# Side-chain changes in a minibinder for eukaryotic initiation factor 4E

The target is eukaryotic initiation factor 4E from Stramenopiles.

Target sequence: MAEIKQVTTPVPGQQEQQDAEHPLQTGWCIWYDKKLPKKIDVGTYQSNLQKIAAFSTVEDFWRHYIHIKRPSQLNRDVNLYLFRDRPNCAPMWEAFPNGGCWILKIKKKANVLGKMWQDLVFAAVGEAFEELDVVGIAMAIRSKEDMISVWNADNSNEETRFKIGEKLKEILMLDANTLIEYKFHANSIKDMSTFRNAKPYVFAAATPGN

Starting binder: SETPSEILKRIFGKKVFYDNLDEIRAFVQKNYGENKKIDELTEEEFTEVAVQVLDLIWEAKRKGLLQ

Computed backbone of the complex, before any changes:
Amino acid sequence: MAEIKQVTTPVPGQQEQQDAEHPLQTGWCIWYDKKLPKKIDVGTYQSNLQKIAAFSTVEDFWRHYIHIKRPSQLNRDVNLYLFRDRPNCAPMWEAFPNGGCWILKIKKKANVLGKMWQDLVFAAVGEAFEELDVVGIAMAIRSKEDMISVWNADNSNEETRFKIGEKLKEILMLDANTLIEYKFHANSIKDMSTFRNAKPYVFAAATPGN
Amino acid sequence: SETPSEILKRIFGKKVFYDNLDEIRAFVQKNYGENKKIDELTEEEFTEVAVQVLDLIWEAKRKGLLQ
């Protein structure tokens, strides 16, 4: 049934064999891994992280995106990442030692993670954050809660951090009382967790009486 | 609850949406039927339309910035 979608949409490159493809602001890579139990030898942890796609045009993005399983089709303890395709840019805390990420925890509810992830993927590829300091986005499927995060390289610029967080709330249509938290990668390295001990930030409430 | 048009505006911005509305409608009609409206898109159709909006954004940027 995926081919039915492709029949009515030009295959990237079909109409455009004579036209250049549409370059993105930067290239991106899609990565996948499976969370390891915390008691396991951390030295083998890196071997589970896999780069499964790389693209730098809208057409190439689409060619890869249609073949990636939806979050609802993925097993627990899986992570997906969309990170810029640049040297030393990978979904690892050590790749951005002065960086951090905004974290949203999501209740287990049908189709919520998938919709949020897709919206965020399109926003990232479309540069809705308007900030190259955003290096990637991630999602994590867990038994109790799911998580979405937005990673940036330089946590020292508070203005940039809050701009990213505000945009994340807008992109995902989070209500005014939804908590998002920021965690420095240095703290993640220390406690071996992206999501534990993150610092909560509550932005000024949007006007709820719109 | 949230319509396809509202999602496109939220993800890409109102300016992008309205600047490209005629092209978005044309794409929807060409691919899903002459009477098909943006707000009638299924989830699967919406994904294809969102990719078309990306093409429109970067096509405009390429033509305007590649001087």

All structures and binding outcomes described here are computed, not measured.

## Round 1: I11N+V51Y

What do asparagine in binder helix 1 and tyrosine in helix 3 do?

Prediction: The modelled interaction gets weaker. Originally, Ile11 lies against target Asp119, Phe122 and Ala123, and Val51 against target Trp62 and Phe122. The variant cannot be placed reliably. Added polarity, added bulk or both may disturb this largely hydrophobic patch.

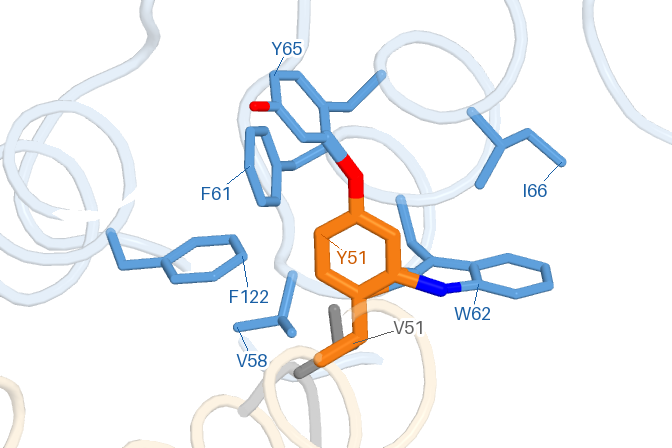
V51Y near target Trp62 and Phe122, with the old side chain gray, the new one orange and target residues blue. Here and below, any dashes link polar atoms that lie close in one sampled model; the text counts only contacts that most of the models share.

## Round 2: T47E+W58M

How does the starting binder respond to glutamate and methionine in helix 3?

Prediction: Predicted affinity increases greatly, making this the working design. Thr47 touches target Trp62, Tyr65 and Phe122 and hydrogen-bonds to Gln118; Glu47 touches target Trp62 and Gln118 and forms a salt bridge with Arg70. Met58 keeps the tryptophan's contacts with target Leu24 and Gly126 but gives up Gln25, Val58 and Glu127. The charge pair or methionine's flexibility could help, but their shares are unresolved.

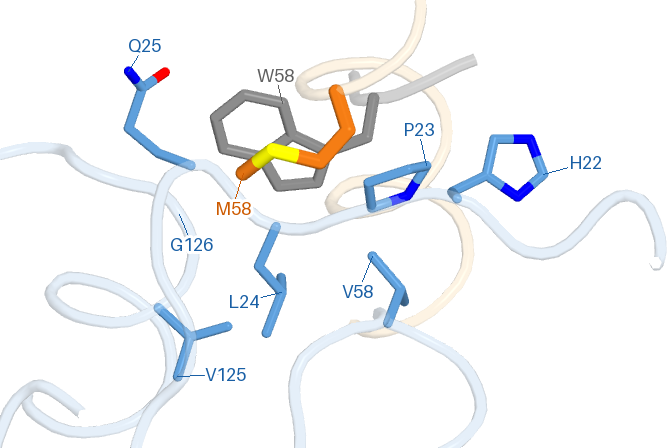
W58M beside target Leu24, Gln25 and Gly126.

## Round 3: E47I+E48K

What if two adjacent helix 3 glutamates become isoleucine and lysine?

Prediction: The modelled interaction gets much weaker. The binder shifts, with Ile47 against target Glu59, Trp62 and Arg63 and the bridge to Arg70 gone. Lys48 grazes target Asp19 and Glu59, whereas Glu48 has no consistent partner. Losing negative charge near the target's arginines may contribute.

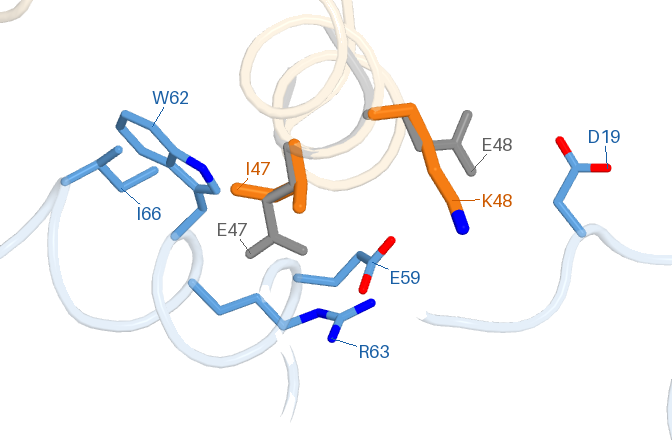
E47I+E48K near target Glu59, Trp62 and Arg63, with the old binder overlaid on the new pose.

## Round 4: M58V

How does valine compare with methionine at binder position 58?

Prediction: Predicted affinity decreases. Valine keeps target Leu24 but trades Gly126 for His22 and Pro23. Its short, branched side chain probably spans this surface less well.

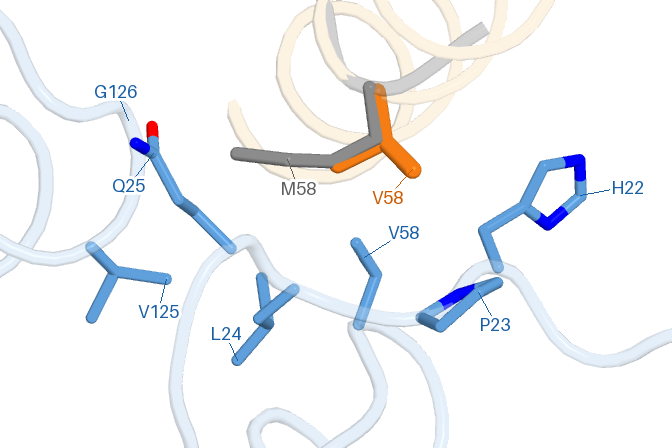
M58V among target His22, Pro23, Leu24 and Gly126.

## Round 5: E2F+E48R

What follows from phenylalanine in the binder's opening loop and arginine in helix 3?

Prediction: There is a large decrease in predicted affinity. Beforehand, Glu2 rests on target Met173 and Glu48 makes no lasting contact. The variant has no dependable binding mode. Both changes remove negative charge, but these sparse contacts do not explain the loss.

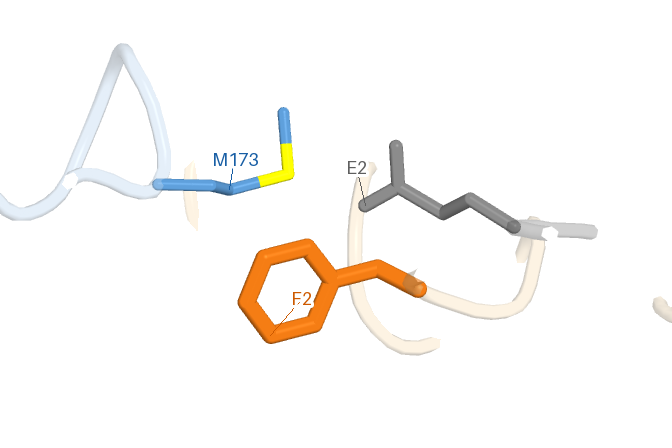
E2F next to target Met173.

## Round 6: A50Y

What happens when a helix 3 alanine becomes tyrosine?

Prediction: The modelled interaction weakens sharply. Like Ala50, Tyr50 touches target Phe122, and it adds a hydrogen bond to target Asp119. However, binder Ile11 loses Phe122, suggesting that disturbed packing outweighs the new bond.

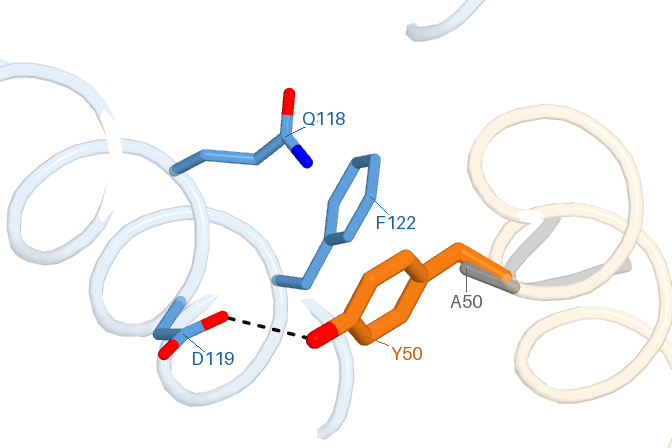
A50Y beside target Asp119 and Phe122.

## Round 7: F12D

What is the effect of aspartate replacing this helix 1 phenylalanine?

Prediction: Predicted affinity decreases steeply. Phe12 meets target Phe122, while the variant finds no reliable position. A short, charged side chain is probably a poor substitute against an aromatic ring.

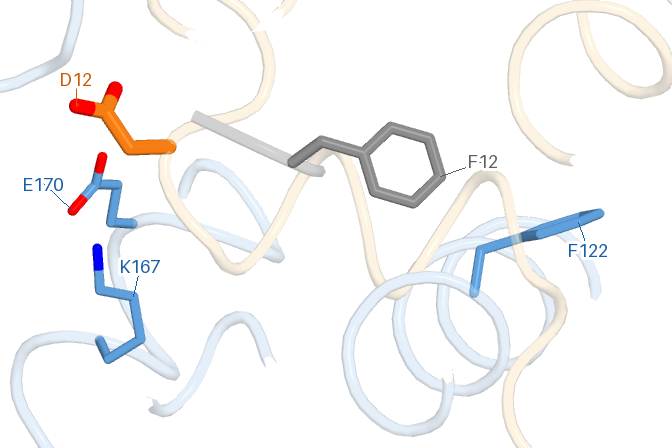
F12D near target Phe122, Lys167 and Glu170, with the variant overlaid on the earlier pose.

## Round 8: R10K+M58W

How does lysine in helix 1 combine with a return to tryptophan in helix 3?

Prediction: A much weaker modelled interaction results. Arg10 forms a salt bridge with target Asp119, hydrogen-bonds to the backbone of target Ile171 and touches Met173; Met58 covers target Leu24 and Gly126. The variant's placement is uncertain. Lysine keeps the charge but has less reach, and tryptophan adds rigid bulk, so either could be responsible.

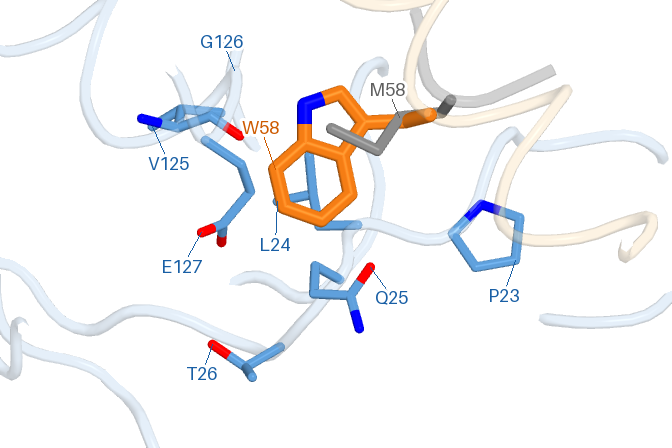
M58W near target Leu24 and Gly126, with the variant overlaid on the earlier pose.

## Round 9: A50F

What does a ring without a hydroxyl do at binder position 50?

Prediction: Predicted affinity decreases greatly. Phe50 keeps alanine's contact with target Phe122, but binder Ile11, Phe12 and Val51 all lose theirs. Together with A50Y, this suggests that a small residue here lets its neighbours reach the target's ring.

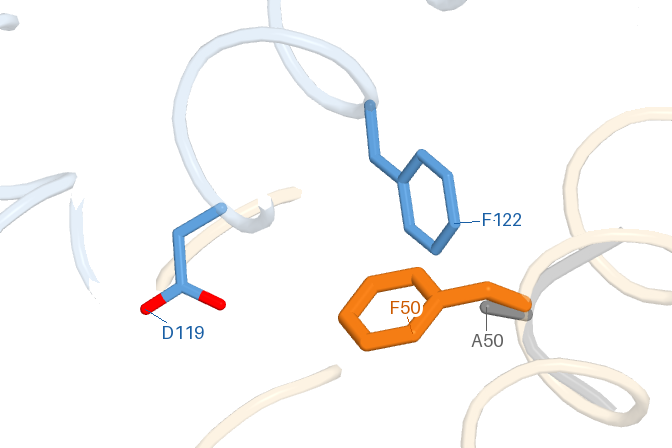
A50F beside target Asp119 and Phe122.

## Round 10: K61Y

How does tyrosine fare late in helix 3?

Prediction: The modelled interaction becomes far weaker. Lys61 only brushes target Gln25, whereas Tyr61, in a rearranged complex, hydrogen-bonds to target Asp119 and contacts Phe122, Ala123 and Ile171. Binder helix 1 normally covers that patch, so these contacts probably come at its expense.

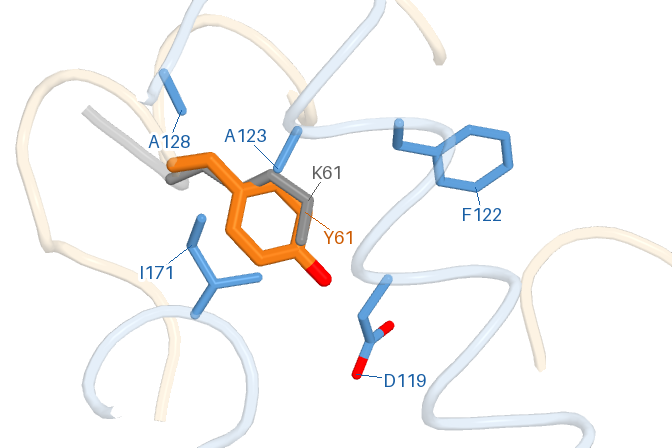
K61Y near target Asp119, Phe122 and Ile171, with the old binder overlaid on the new pose.

## Round 11: V51K

What if binder position 51 carries a positive charge?

Prediction: Predicted affinity drops a long way. Val51 nestles against target Trp62 and Phe122, and no trustworthy arrangement emerges with lysine. Burying a charge there is probably costly.

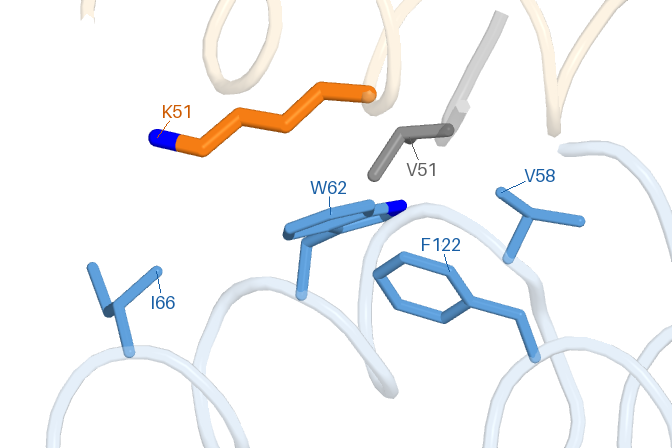
V51K near target Trp62 and Phe122.

## Round 12: L54P

What comes of exchanging a helix 3 leucine for proline?

Prediction: The modelled interaction gets much weaker. Leu54 fills a hydrophobic site formed by target Val58, Phe61, Phe122 and Val125. The variant has no well-defined placement; proline likely both underfills the site and distorts the helix, since it lacks a backbone amide hydrogen.

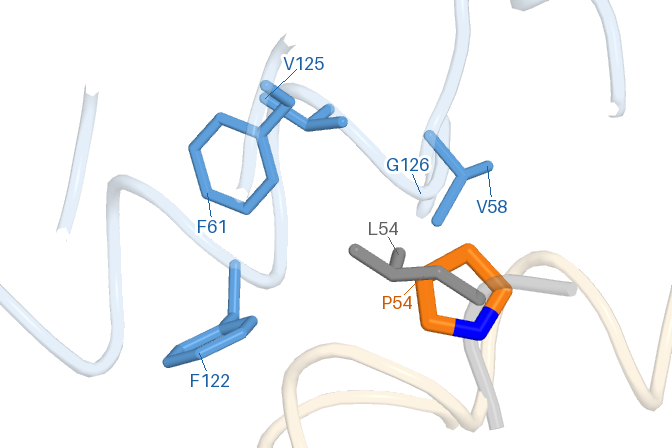
L54P near target Phe61, Phe122 and Val125, with the variant overlaid on the earlier pose.

## Round 13: M58E

How does glutamate behave at binder position 58?

Prediction: Predicted affinity decreases sharply. Met58 lies over target Leu24 and Gly126, while the variant's contacts are uncertain. Glutamate has similar length, so its charge is the likely problem on this nonpolar surface.

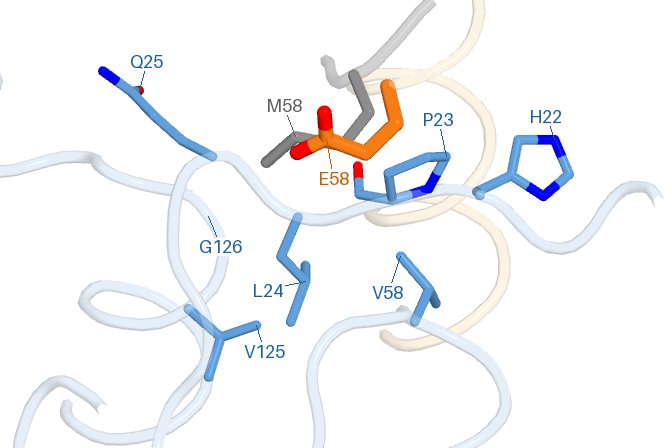
M58E near target Leu24 and Gly126.

## Round 14: I7S

What happens when a helix 1 isoleucine becomes serine?

Prediction: The modelled interaction gets stronger, and I7S joins the working design. Ile7 only skims target Asp119, and Ser7 has no persistent target partner. A small polar residue may suit the charged surroundings, but the contacts do not explain the gain.

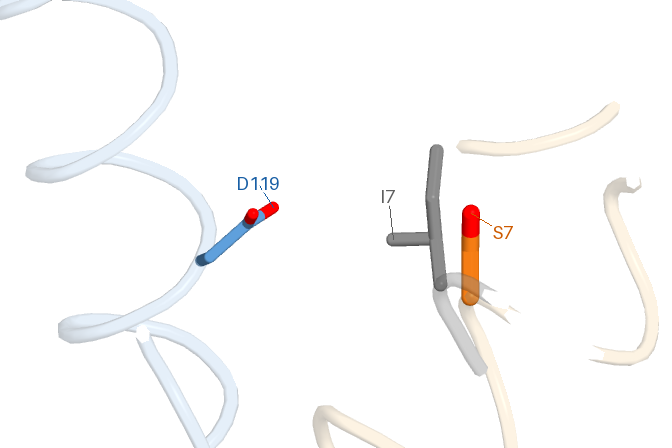
I7S near target Asp119.

## Round 15: R10H

How does histidine compare with arginine at binder position 10?

Prediction: Predicted affinity decreases. His10 retains target Met173 but loses the salt bridge to Asp119 and the hydrogen bond to Ile171, plausibly because it is shorter and mostly neutral. New links from binder Glu2 and Ser7 to target Lys115 apparently do not compensate.

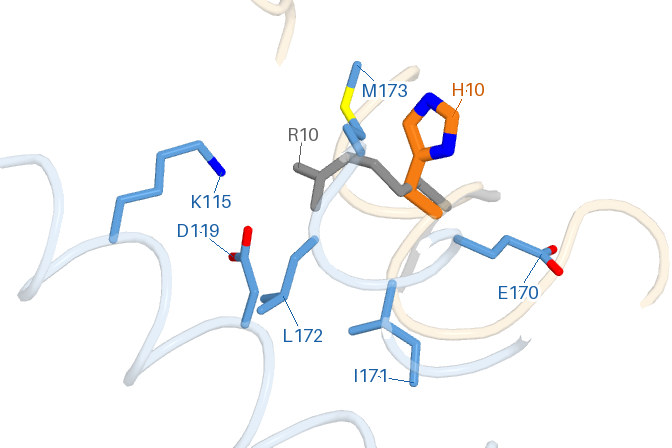
R10H among target Lys115, Asp119, Ile171 and Met173.

## Round 16: K61Y

What does this change do now that the binder carries Ser7?

Prediction: The modelled interaction again gets far weaker. Lys61 now rests against target Glu127, whereas Tyr61 holds no stable contact, and binder Glu47 loses target Trp62. Both tyrosine results suggest that a flexible, positive side chain better suits this acidic loop.

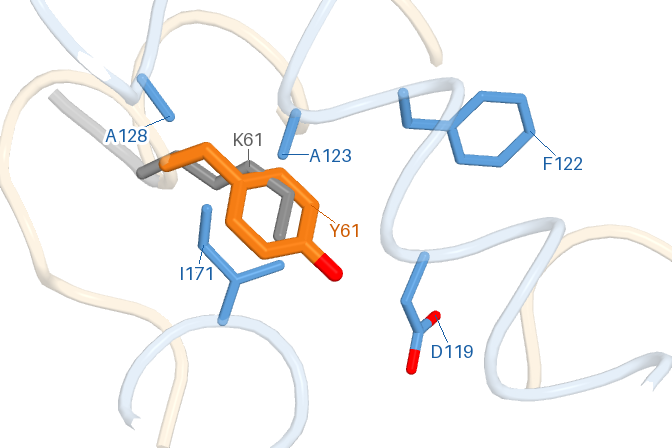
K61Y with target Asp119, Phe122 and Ala128, the old binder overlaid on the new pose.

## Round 17: L54I

What does moving the side-chain branch do at binder position 54?

Prediction: Predicted affinity increases, and the change is kept. Ile54 retains target Phe61, Phe122 and Val125 while exchanging Val58 for Gly126. Binder Glu47 gains target Tyr65 and Phe122, and binder Glu48 gains target Trp62, although binder Val51 loses Phe122. The new shape may seat helix 3 more snugly.

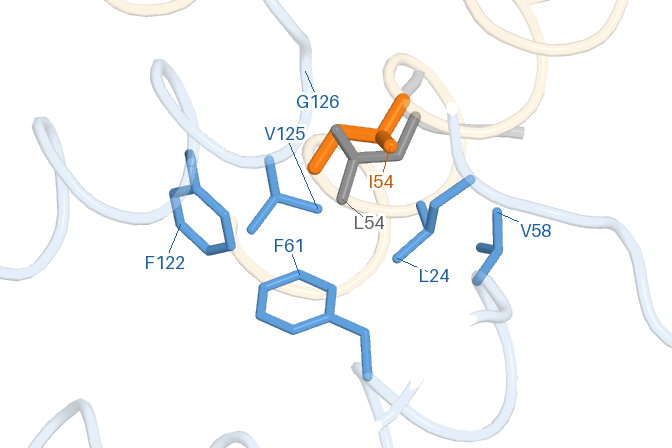
L54I among target Phe61, Phe122, Val125 and Gly126.

## T47E+W58M+I7S+L54I

The best design overall carries these changes and has far higher predicted affinity than the start.

Final binder: SETPSESLKRIFGKKVFYDNLDEIRAFVQKNYGENKKIDELTEEEFEEVAVQVIDLIMEAKRKGLLQ

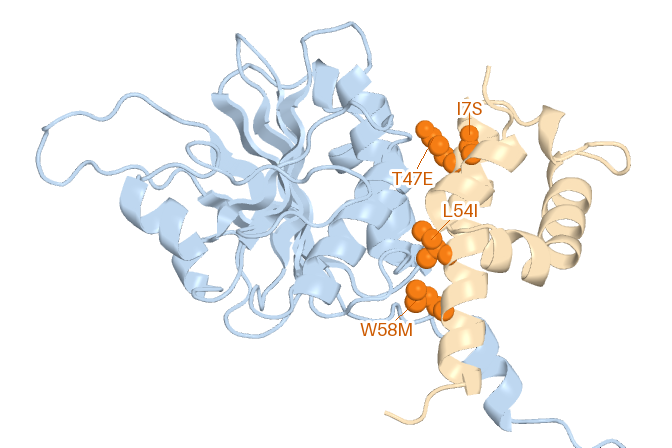
The final complex, with the target pale blue, the binder pale orange and the changed side chains as orange spheres.

## What this target wants from a binder

The predictions favor close hydrophobic packing around target Phe122, Phe61 and Trp62, supplied by binder Ile11, Phe12, Ala50, Val51 and Ile54. Position 50 does best small, and isoleucine outperforms leucine at 54. At binder position 58, long, nonpolar methionine is preferred over valine or glutamate against target Leu24 and Gly126.

Around this core, they favor complementary charges: binder Arg10 at target Asp119, binder Lys61 near target Glu127, and probably binder Glu47, which pairs with target Lys69 in the final model but is never changed alone. Serine is preferred to isoleucine at binder position 7.

In the binder, the predictions argue against aromatic rings at 50 or 61, charges at 12, 51 or 58, histidine at 10 and proline at 54.